# Nanobody substitutions against a DUF3846 domain-containing protein from Bacillota

Target sequence: MKNTITALKIAPHKAPEEIEIINSLAALQKEVNGHIEVAYPFVDNVGLVMNEDGKFNGMALNRALRTADGEMYDIVAGTFLVVGLGEEDFCSLTDMQLNTYKEMFRAPEVFAWIDQQIIAIPEK

Starting nanobody (both chains are numbered sequentially): EVQLLESGGGLVQAGDSLRLSCAASGRSFKDYNMGWFRQAPGKEREFVAAIEAFRDGTYYADSVKGRFTISRDNAKNTVYLQMNSLKPEDTAIYYCAAESVLGAMRELLGGEADYWGQGTQVTVSS

The two are predicted to dock like this:
């Protein structure tokens, strides 16, 4: 029996969506439309599952990643997932984690050149 | 607008090392993917190396893999190309290029860039 986990799916131009997904490489690859890369931008036990070639292939720029001071240091291209990190595998996000990352990624962003730099702008 | 200025070229012997620098004007350097290209006499300009604006991912042409290293220093608005174990076949004018992160990295590797430098000559004698 294949196990499912609760994760957040964050697609360009959309608010976070809570999903149930089979915890398998194939299911993860399907959600991000290609081979996966995992980033660990937070001290929390979560990972971001994204397309490993998203920026290379010009997927839509999705969300900024920011420091605690609010400075943008990275941009995620294409759809990505927020997943919990277990001891040896991904696991479900807790309710607290779901709330935290829903709020963090709540507003879809667009990216534009303004005043000679790239600015992330909330869509609403 | 970004202006790019290459330096560090010169005449060296096979097996030598050189370090090229590309200084960029403007406060937005951190938002550009950066690349090095080269053009030998009678040949088309070819991709050499590139480095991402974020995550510092690097890409190299097969002909330079293991010998050349691209790096960037956002505080100095500078991208570098460390060239080791130089061969006569590396003789060319080397160009720095900048492509906004709004463009795909694949396009930069294919020679599509928003800005280009004037070039610096590297000559490797046997």

All structures and binding effects here are computational predictions, and none was measured experimentally.

## Mutant 1

Q: Is R106K tolerated without loss of predicted affinity?

A: Yes, and predicted affinity even improves. In the binder's CDR3, lysine keeps arginine's backbone hydrogen bond to target F56 and its packing against F56 and N57. It loses a hydrogen bond to N57, so the contacts do not explain the gain. This mutant becomes the parent.

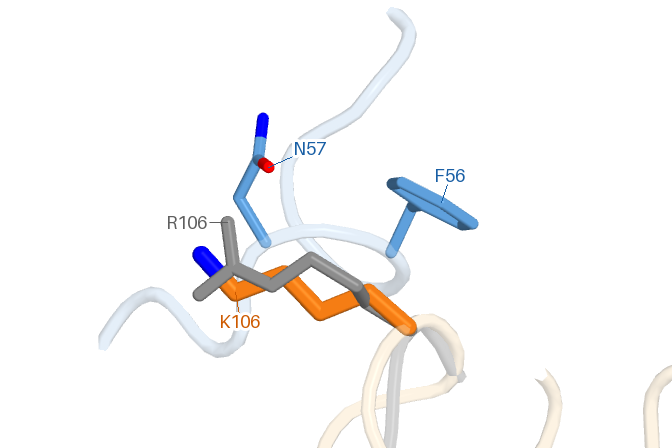
R106K beside target F56 and N57, with the old side chain gray, the new one orange and target residues blue. These views use one predicted model apiece and draw its polar contacts as dashes; some don't hold up in repeat predictions, and the text doesn't count them.

## Mutant 2

Q: Is D31N worth pursuing for binding?

A: No, it is predicted to bind worse. In CDR1, D31 rests against target W113 and I118 and hydrogen-bonds to the I118 backbone. Asparagine keeps only the I118 packing, although binder K30 gains a salt bridge to target E71. The two side chains are similar in size, so aspartate's charge may matter. The parent stays.

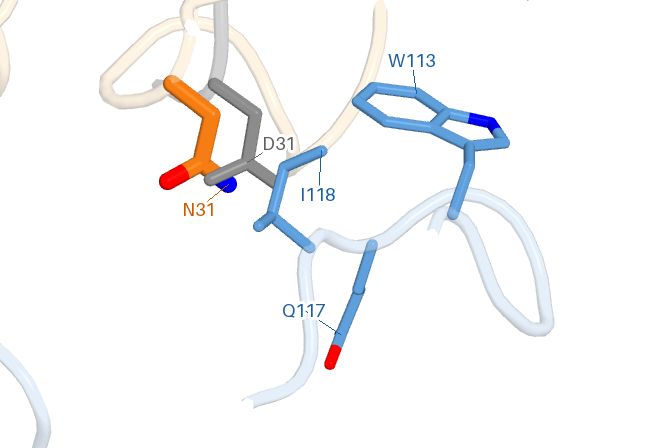
D31N with target W113, Q117 and I118.

## Mutant 3

Q: Would you keep D31K/L102F or drop it?

A: Drop it; predicted binding suffers badly. In the parent, D31 meets target W113 and I118, while L102 in CDR3 sits against target F111 and I118. The mutant cannot be placed reliably on the target, so the effects of charge reversal and added bulk cannot be separated.

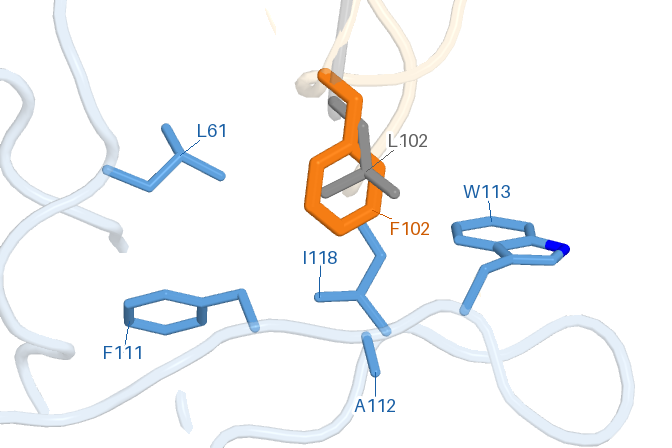
L102F with target L61, F111, A112, W113 and I118.

## Mutant 4

Q: After S100D/K106P, how well does this nanobody bind?

A: Probably far less well than before. In the parent's CDR3, S100 touches target W113 and K106 makes its backbone hydrogen bond with target F56. No dependable binding arrangement emerges for the mutant. Proline restricts the backbone and lacks an amide hydrogen, while aspartate brings charge near an aromatic ring; either could be responsible. Both are discarded.

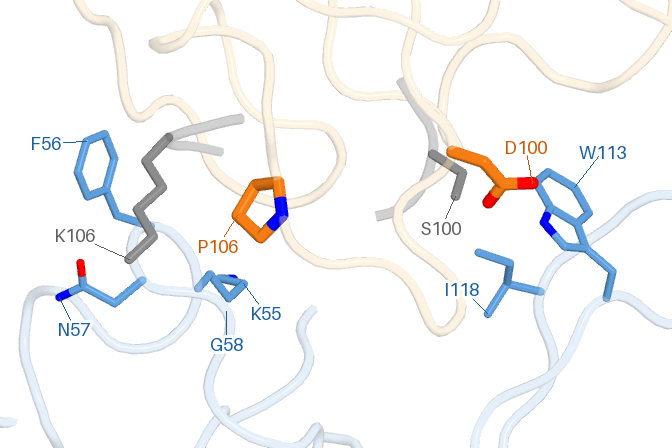
S100D/K106P laid onto the parent's pose, with target K55, F56, N57, G58, W113 and I118.

## Mutant 5

Q: True or false: S28T would outperform the parent in binding the target.

A: False, it is predicted to underperform. At this CDR1 position, threonine preserves serine's hydrogen bond to the target Q116 backbone and its contact with Q117, but no longer touches W113. Its extra methyl group may prevent a close fit. S28 stays.

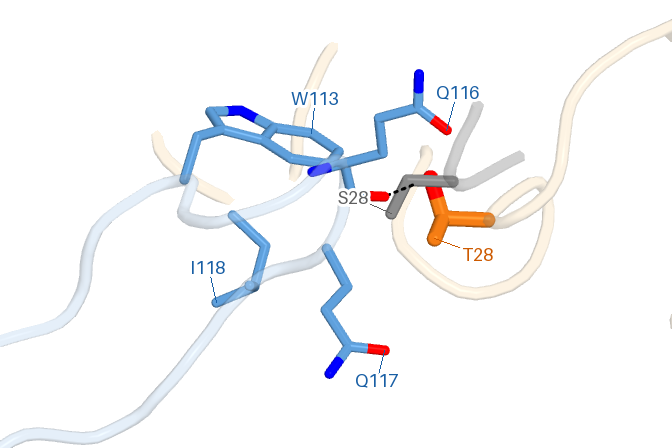
S28T with target W113, Q116, Q117 and I118.

## Mutant 6

Q: Should I expect S100N to boost binding?

A: Yes, a boost is predicted. Asparagine lies against target W113 just as serine does, and binder F54 gains a contact with target I118. The larger neutral side chain may fill the space better, though its own contacts reveal no clear cause. S100N joins R106K in the parent.

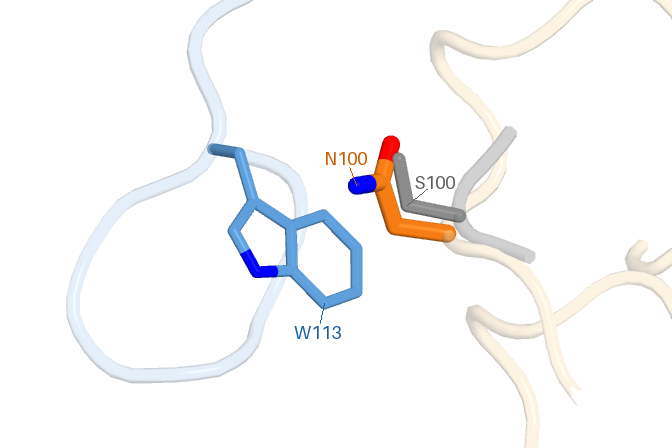
S100N beside target W113.

## Mutant 7

Q: Is R55Y/V101Y tolerated without loss of predicted affinity?

A: No, predicted affinity falls sharply. Binder R55 in CDR2 forms salt bridges with target E37 and D74, whereas tyrosine makes no lasting contact. In CDR3, V101 touches only target I118; Y101 also reaches L61, I75 and K55, hydrogen-bonding to the last.

Elsewhere a couple of contacts appear, but binder R27 loses its salt bridge to target D115, and binder M105 loses its backbone hydrogen bond with target K55. The bulky Y101 may displace the loops, though neither substitution is isolated here. The parent stays.

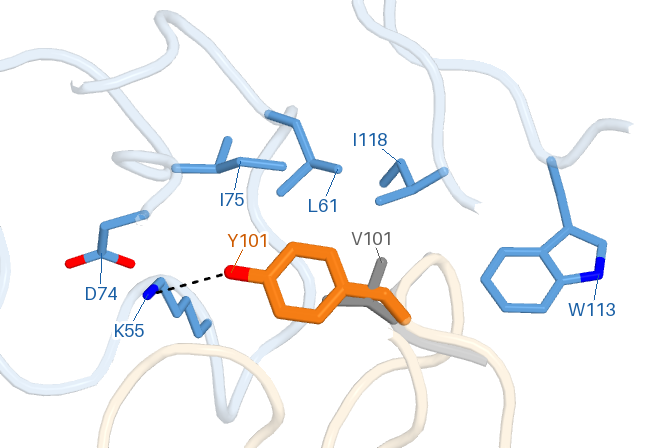
V101Y with target K55, L61, D74, I75, W113 and I118.

## Mutant 8

Q: Is G57R worth pursuing for binding?

A: Yes, it is predicted to bind better. Glycine at this CDR2 position has no persistent contact with the target. Arginine forms a salt bridge with target D53 and a hydrogen bond to the target E52 backbone. A long, positive side chain seems well suited to this acidic loop. G57R is carried forward.

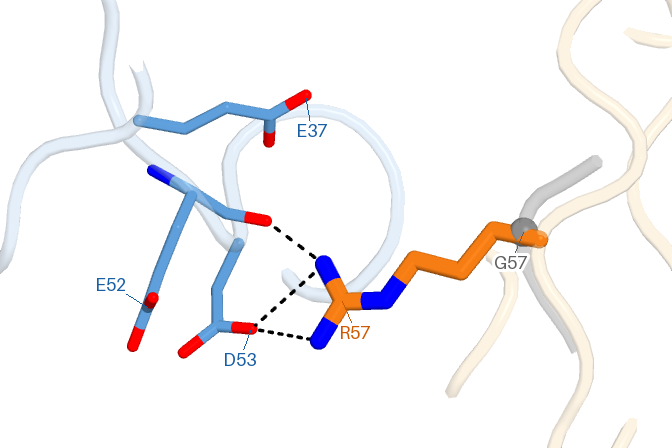
G57R with target E37, E52 and D53.

## Mutant 9

Q: Would you keep L102F on its own or drop it?

A: Drop it; predicted binding suffers. Leucine contacts target F111, W113 and I118. Phenylalanine adds L61 and A112, and binder R57 gains a salt bridge to target E37. More contacts need not mean a better fit: the rigid ring may be too bulky for this hydrophobic patch.

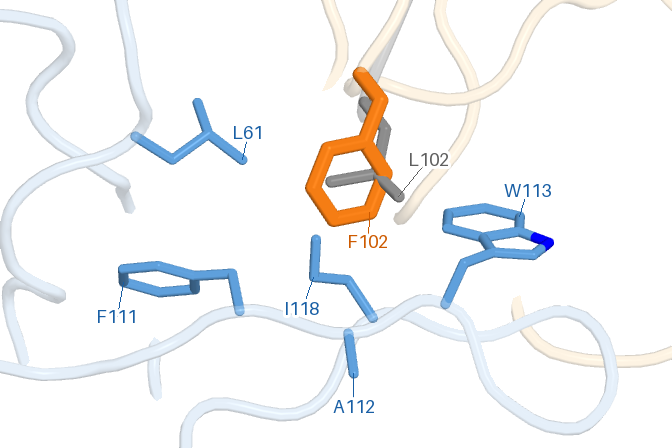
L102F among target L61, F111, A112, W113 and I118.

## Mutant 10

Q: After F54Y/L102M, how well does this nanobody bind?

A: Probably better than before. In CDR2, Y54 keeps phenylalanine's packing against target Y73, D74 and I75 but leaves I118. M102 keeps target F111 and I118 and trades W113 for A112. Binder S28 gains a hydrogen bond to the target Q116 backbone, while binder D31 loses its bond to the I118 backbone and binder E52 leaves target K55.

Flexible methionine may adapt well to the hydrophobic patch, but neither substitution can take the credit alone. Both enter the parent.

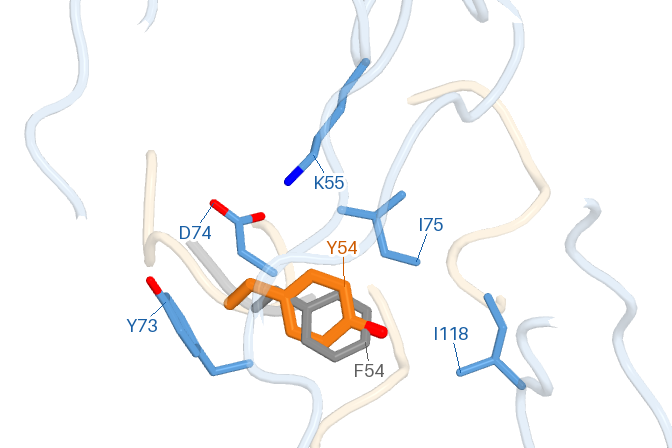
F54Y with target K55, Y73, D74, I75 and I118.

## Mutant 11

Q: True or false: D31I would outperform the parent in binding the target.

A: False, it is expected to underperform. Isoleucine keeps aspartate's contacts with target W113 and I118 and adds Q117, and binder K30 pairs with target E71. However, binder R27 and S28 lose their contacts with target Q116, and S28 also leaves Q117. As with D31N, removing aspartate seems to alter how CDR1 sits. D31 stays.

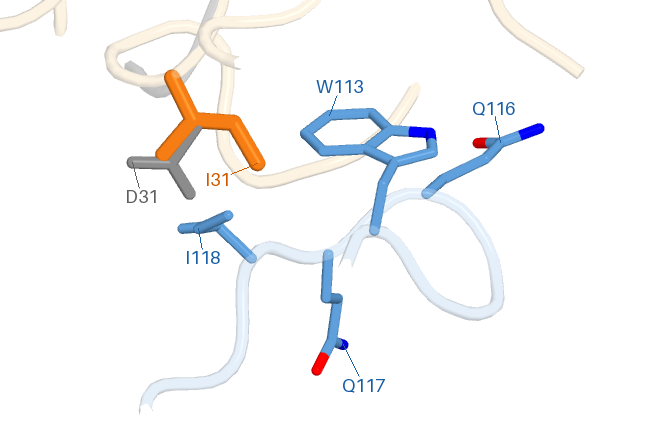
D31I with target W113, Q116, Q117 and I118.

## Mutant 12

Q: Should I expect R57K to boost binding?

A: No, expect essentially no change. Lysine reproduces both the salt bridge to target D53 and the hydrogen bond to the target E52 backbone. This suggests that reach and positive charge matter more than arginine's particular shape. The parent keeps R57.

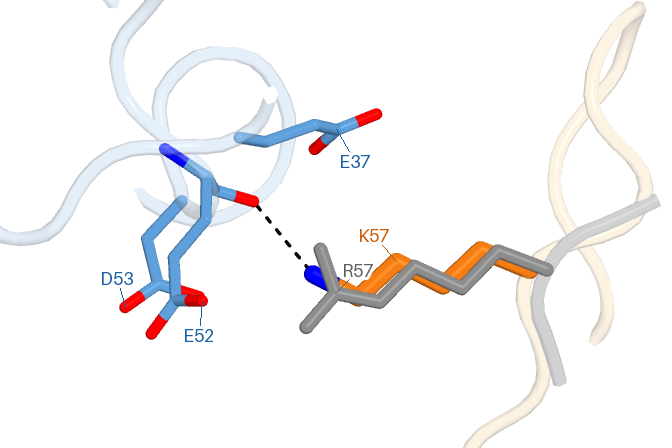
R57K with target E37, E52 and D53.

## Mutant 13

Q: Is K106F/L109P tolerated without loss of predicted affinity?

A: No, much of the predicted affinity is lost. In the parent's CDR3, K106 and L109 both lie against target F56, and K106 also touches N57 and bonds to the F56 backbone. Neither replacement stays in contact with the target.

Despite a few new contacts elsewhere, binder M105 loses its backbone hydrogen bond with target K55, and CDR1 loses some packing. This stretch of CDR3 appears to pull away, though either substitution could be the cause. The parent stays.

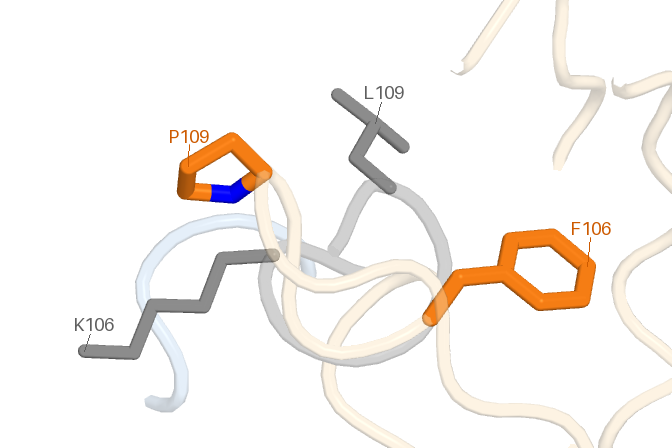
K106F/L109P with the parent laid onto the mutant's pose.

## Mutant 14

Q: Is R27E worth pursuing for binding?

A: Not for binding; the prediction is about unchanged. In CDR1, R27 forms a salt bridge with target D115 and rests against Q116. Glutamate only grazes Q116, while binder E52 and M105 pick up contacts with target K55. The salt bridge seems to contribute little, or its loss is offset. R27 stays.

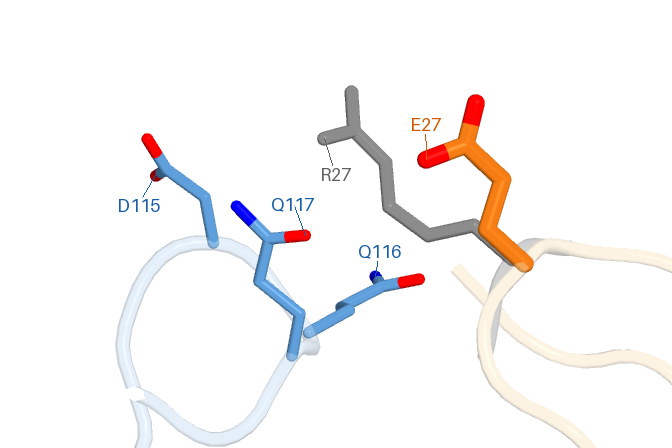
R27E with target D115, Q116 and Q117.

## Mutant 15

Q: Would you keep Y59L or drop it?

A: Drop it; modelled binding weakens. Both side chains at this CDR2 position touch target F56. With leucine, binder M102 gains contacts with target L61 and W113, but binder M105 loses its backbone hydrogen bond with target K55. Tyrosine's flat ring may support F56 better and help keep the neighboring backbones aligned.

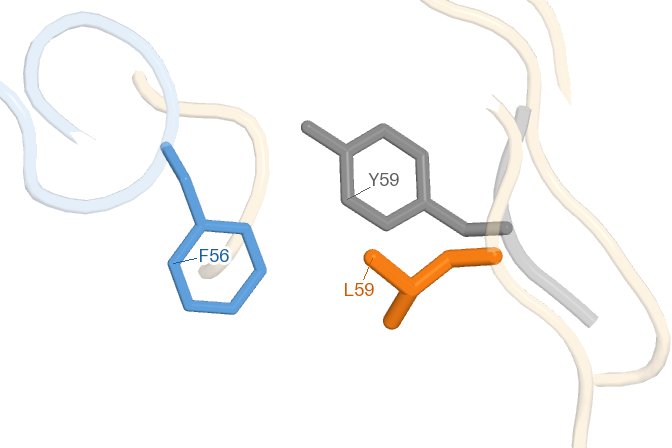
Y59L beside target F56.

## Mutant 16

Q: After R55N, how well does this nanobody bind?

A: Probably about as well as before. Binder R55 forms salt bridges with target E37 and D74 but also sits near the positive target K55. Asparagine simply hydrogen-bonds to D74, and binder R57 takes over the salt bridge to E37. That compensation, plus relief from repulsion, may explain the tie. It also cautions against blaming the lost arginine alone for the R55Y/V101Y result. The parent stays.

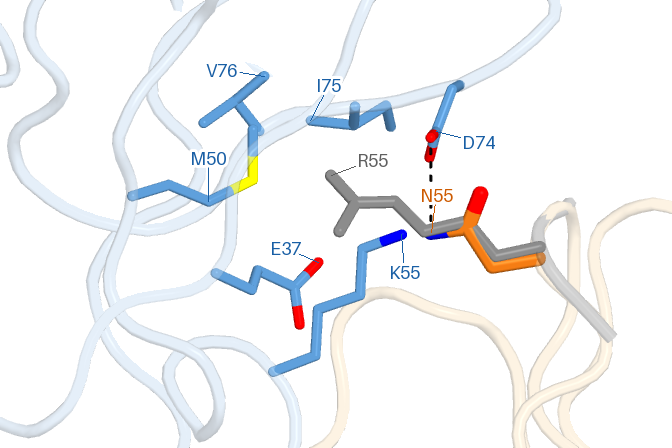
R55N with target E37, M50, K55, D74, I75 and V76.

## The best design

Mutant 10, carrying F54Y/G57R/S100N/L102M/K106 in place of the starting F54, G57, S100, L102 and R106, is the best overall. It is predicted to bind far better than the starting nanobody, with a confidently modelled interface.

Final sequence: EVQLLESGGGLVQAGDSLRLSCAASGRSFKDYNMGWFRQAPGKEREFVAAIEAYRDRTYYADSVKGRFTISRDNAKNTVYLQMNSLKPEDTAIYYCAAENVMGAMKELLGGEADYWGQGTQVTVSS

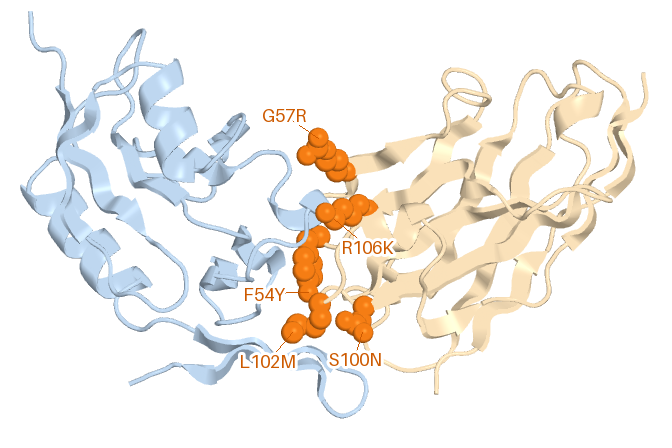
The final complex, with the target pale blue, the binder pale orange and side chains that differ from the start as orange spheres.

## What the target wants from a binder

At target K55, F56 and N57, the predictions favor backbone hydrogen bonds from binder M105 and K106, with Y59 and L109 also packed against F56. Lysine is preferred to arginine at 106, and tyrosine to leucine at 59.

Around target F111, W113 and I118, they favor neutral N100 and moderately sized hydrophobic residues at binder 101 and 102. In CDR1, they favor small S28 and acidic D31, with Y32 against W113.

In CDR2, they favor arginine or lysine at binder 57, reaching target D53. An aromatic residue at binder 54 covers target Y73, D74 and I75, with tyrosine supported only in combination with M102. The salt bridges from binder 27 and 55 appear individually dispensable.

The predictions argue against S28T, D31N, D31I, Y59L and L102F. They also disfavor the pairs that put proline at binder 106 or 109, or tyrosine at both 55 and 101, although individual blame there is unresolved.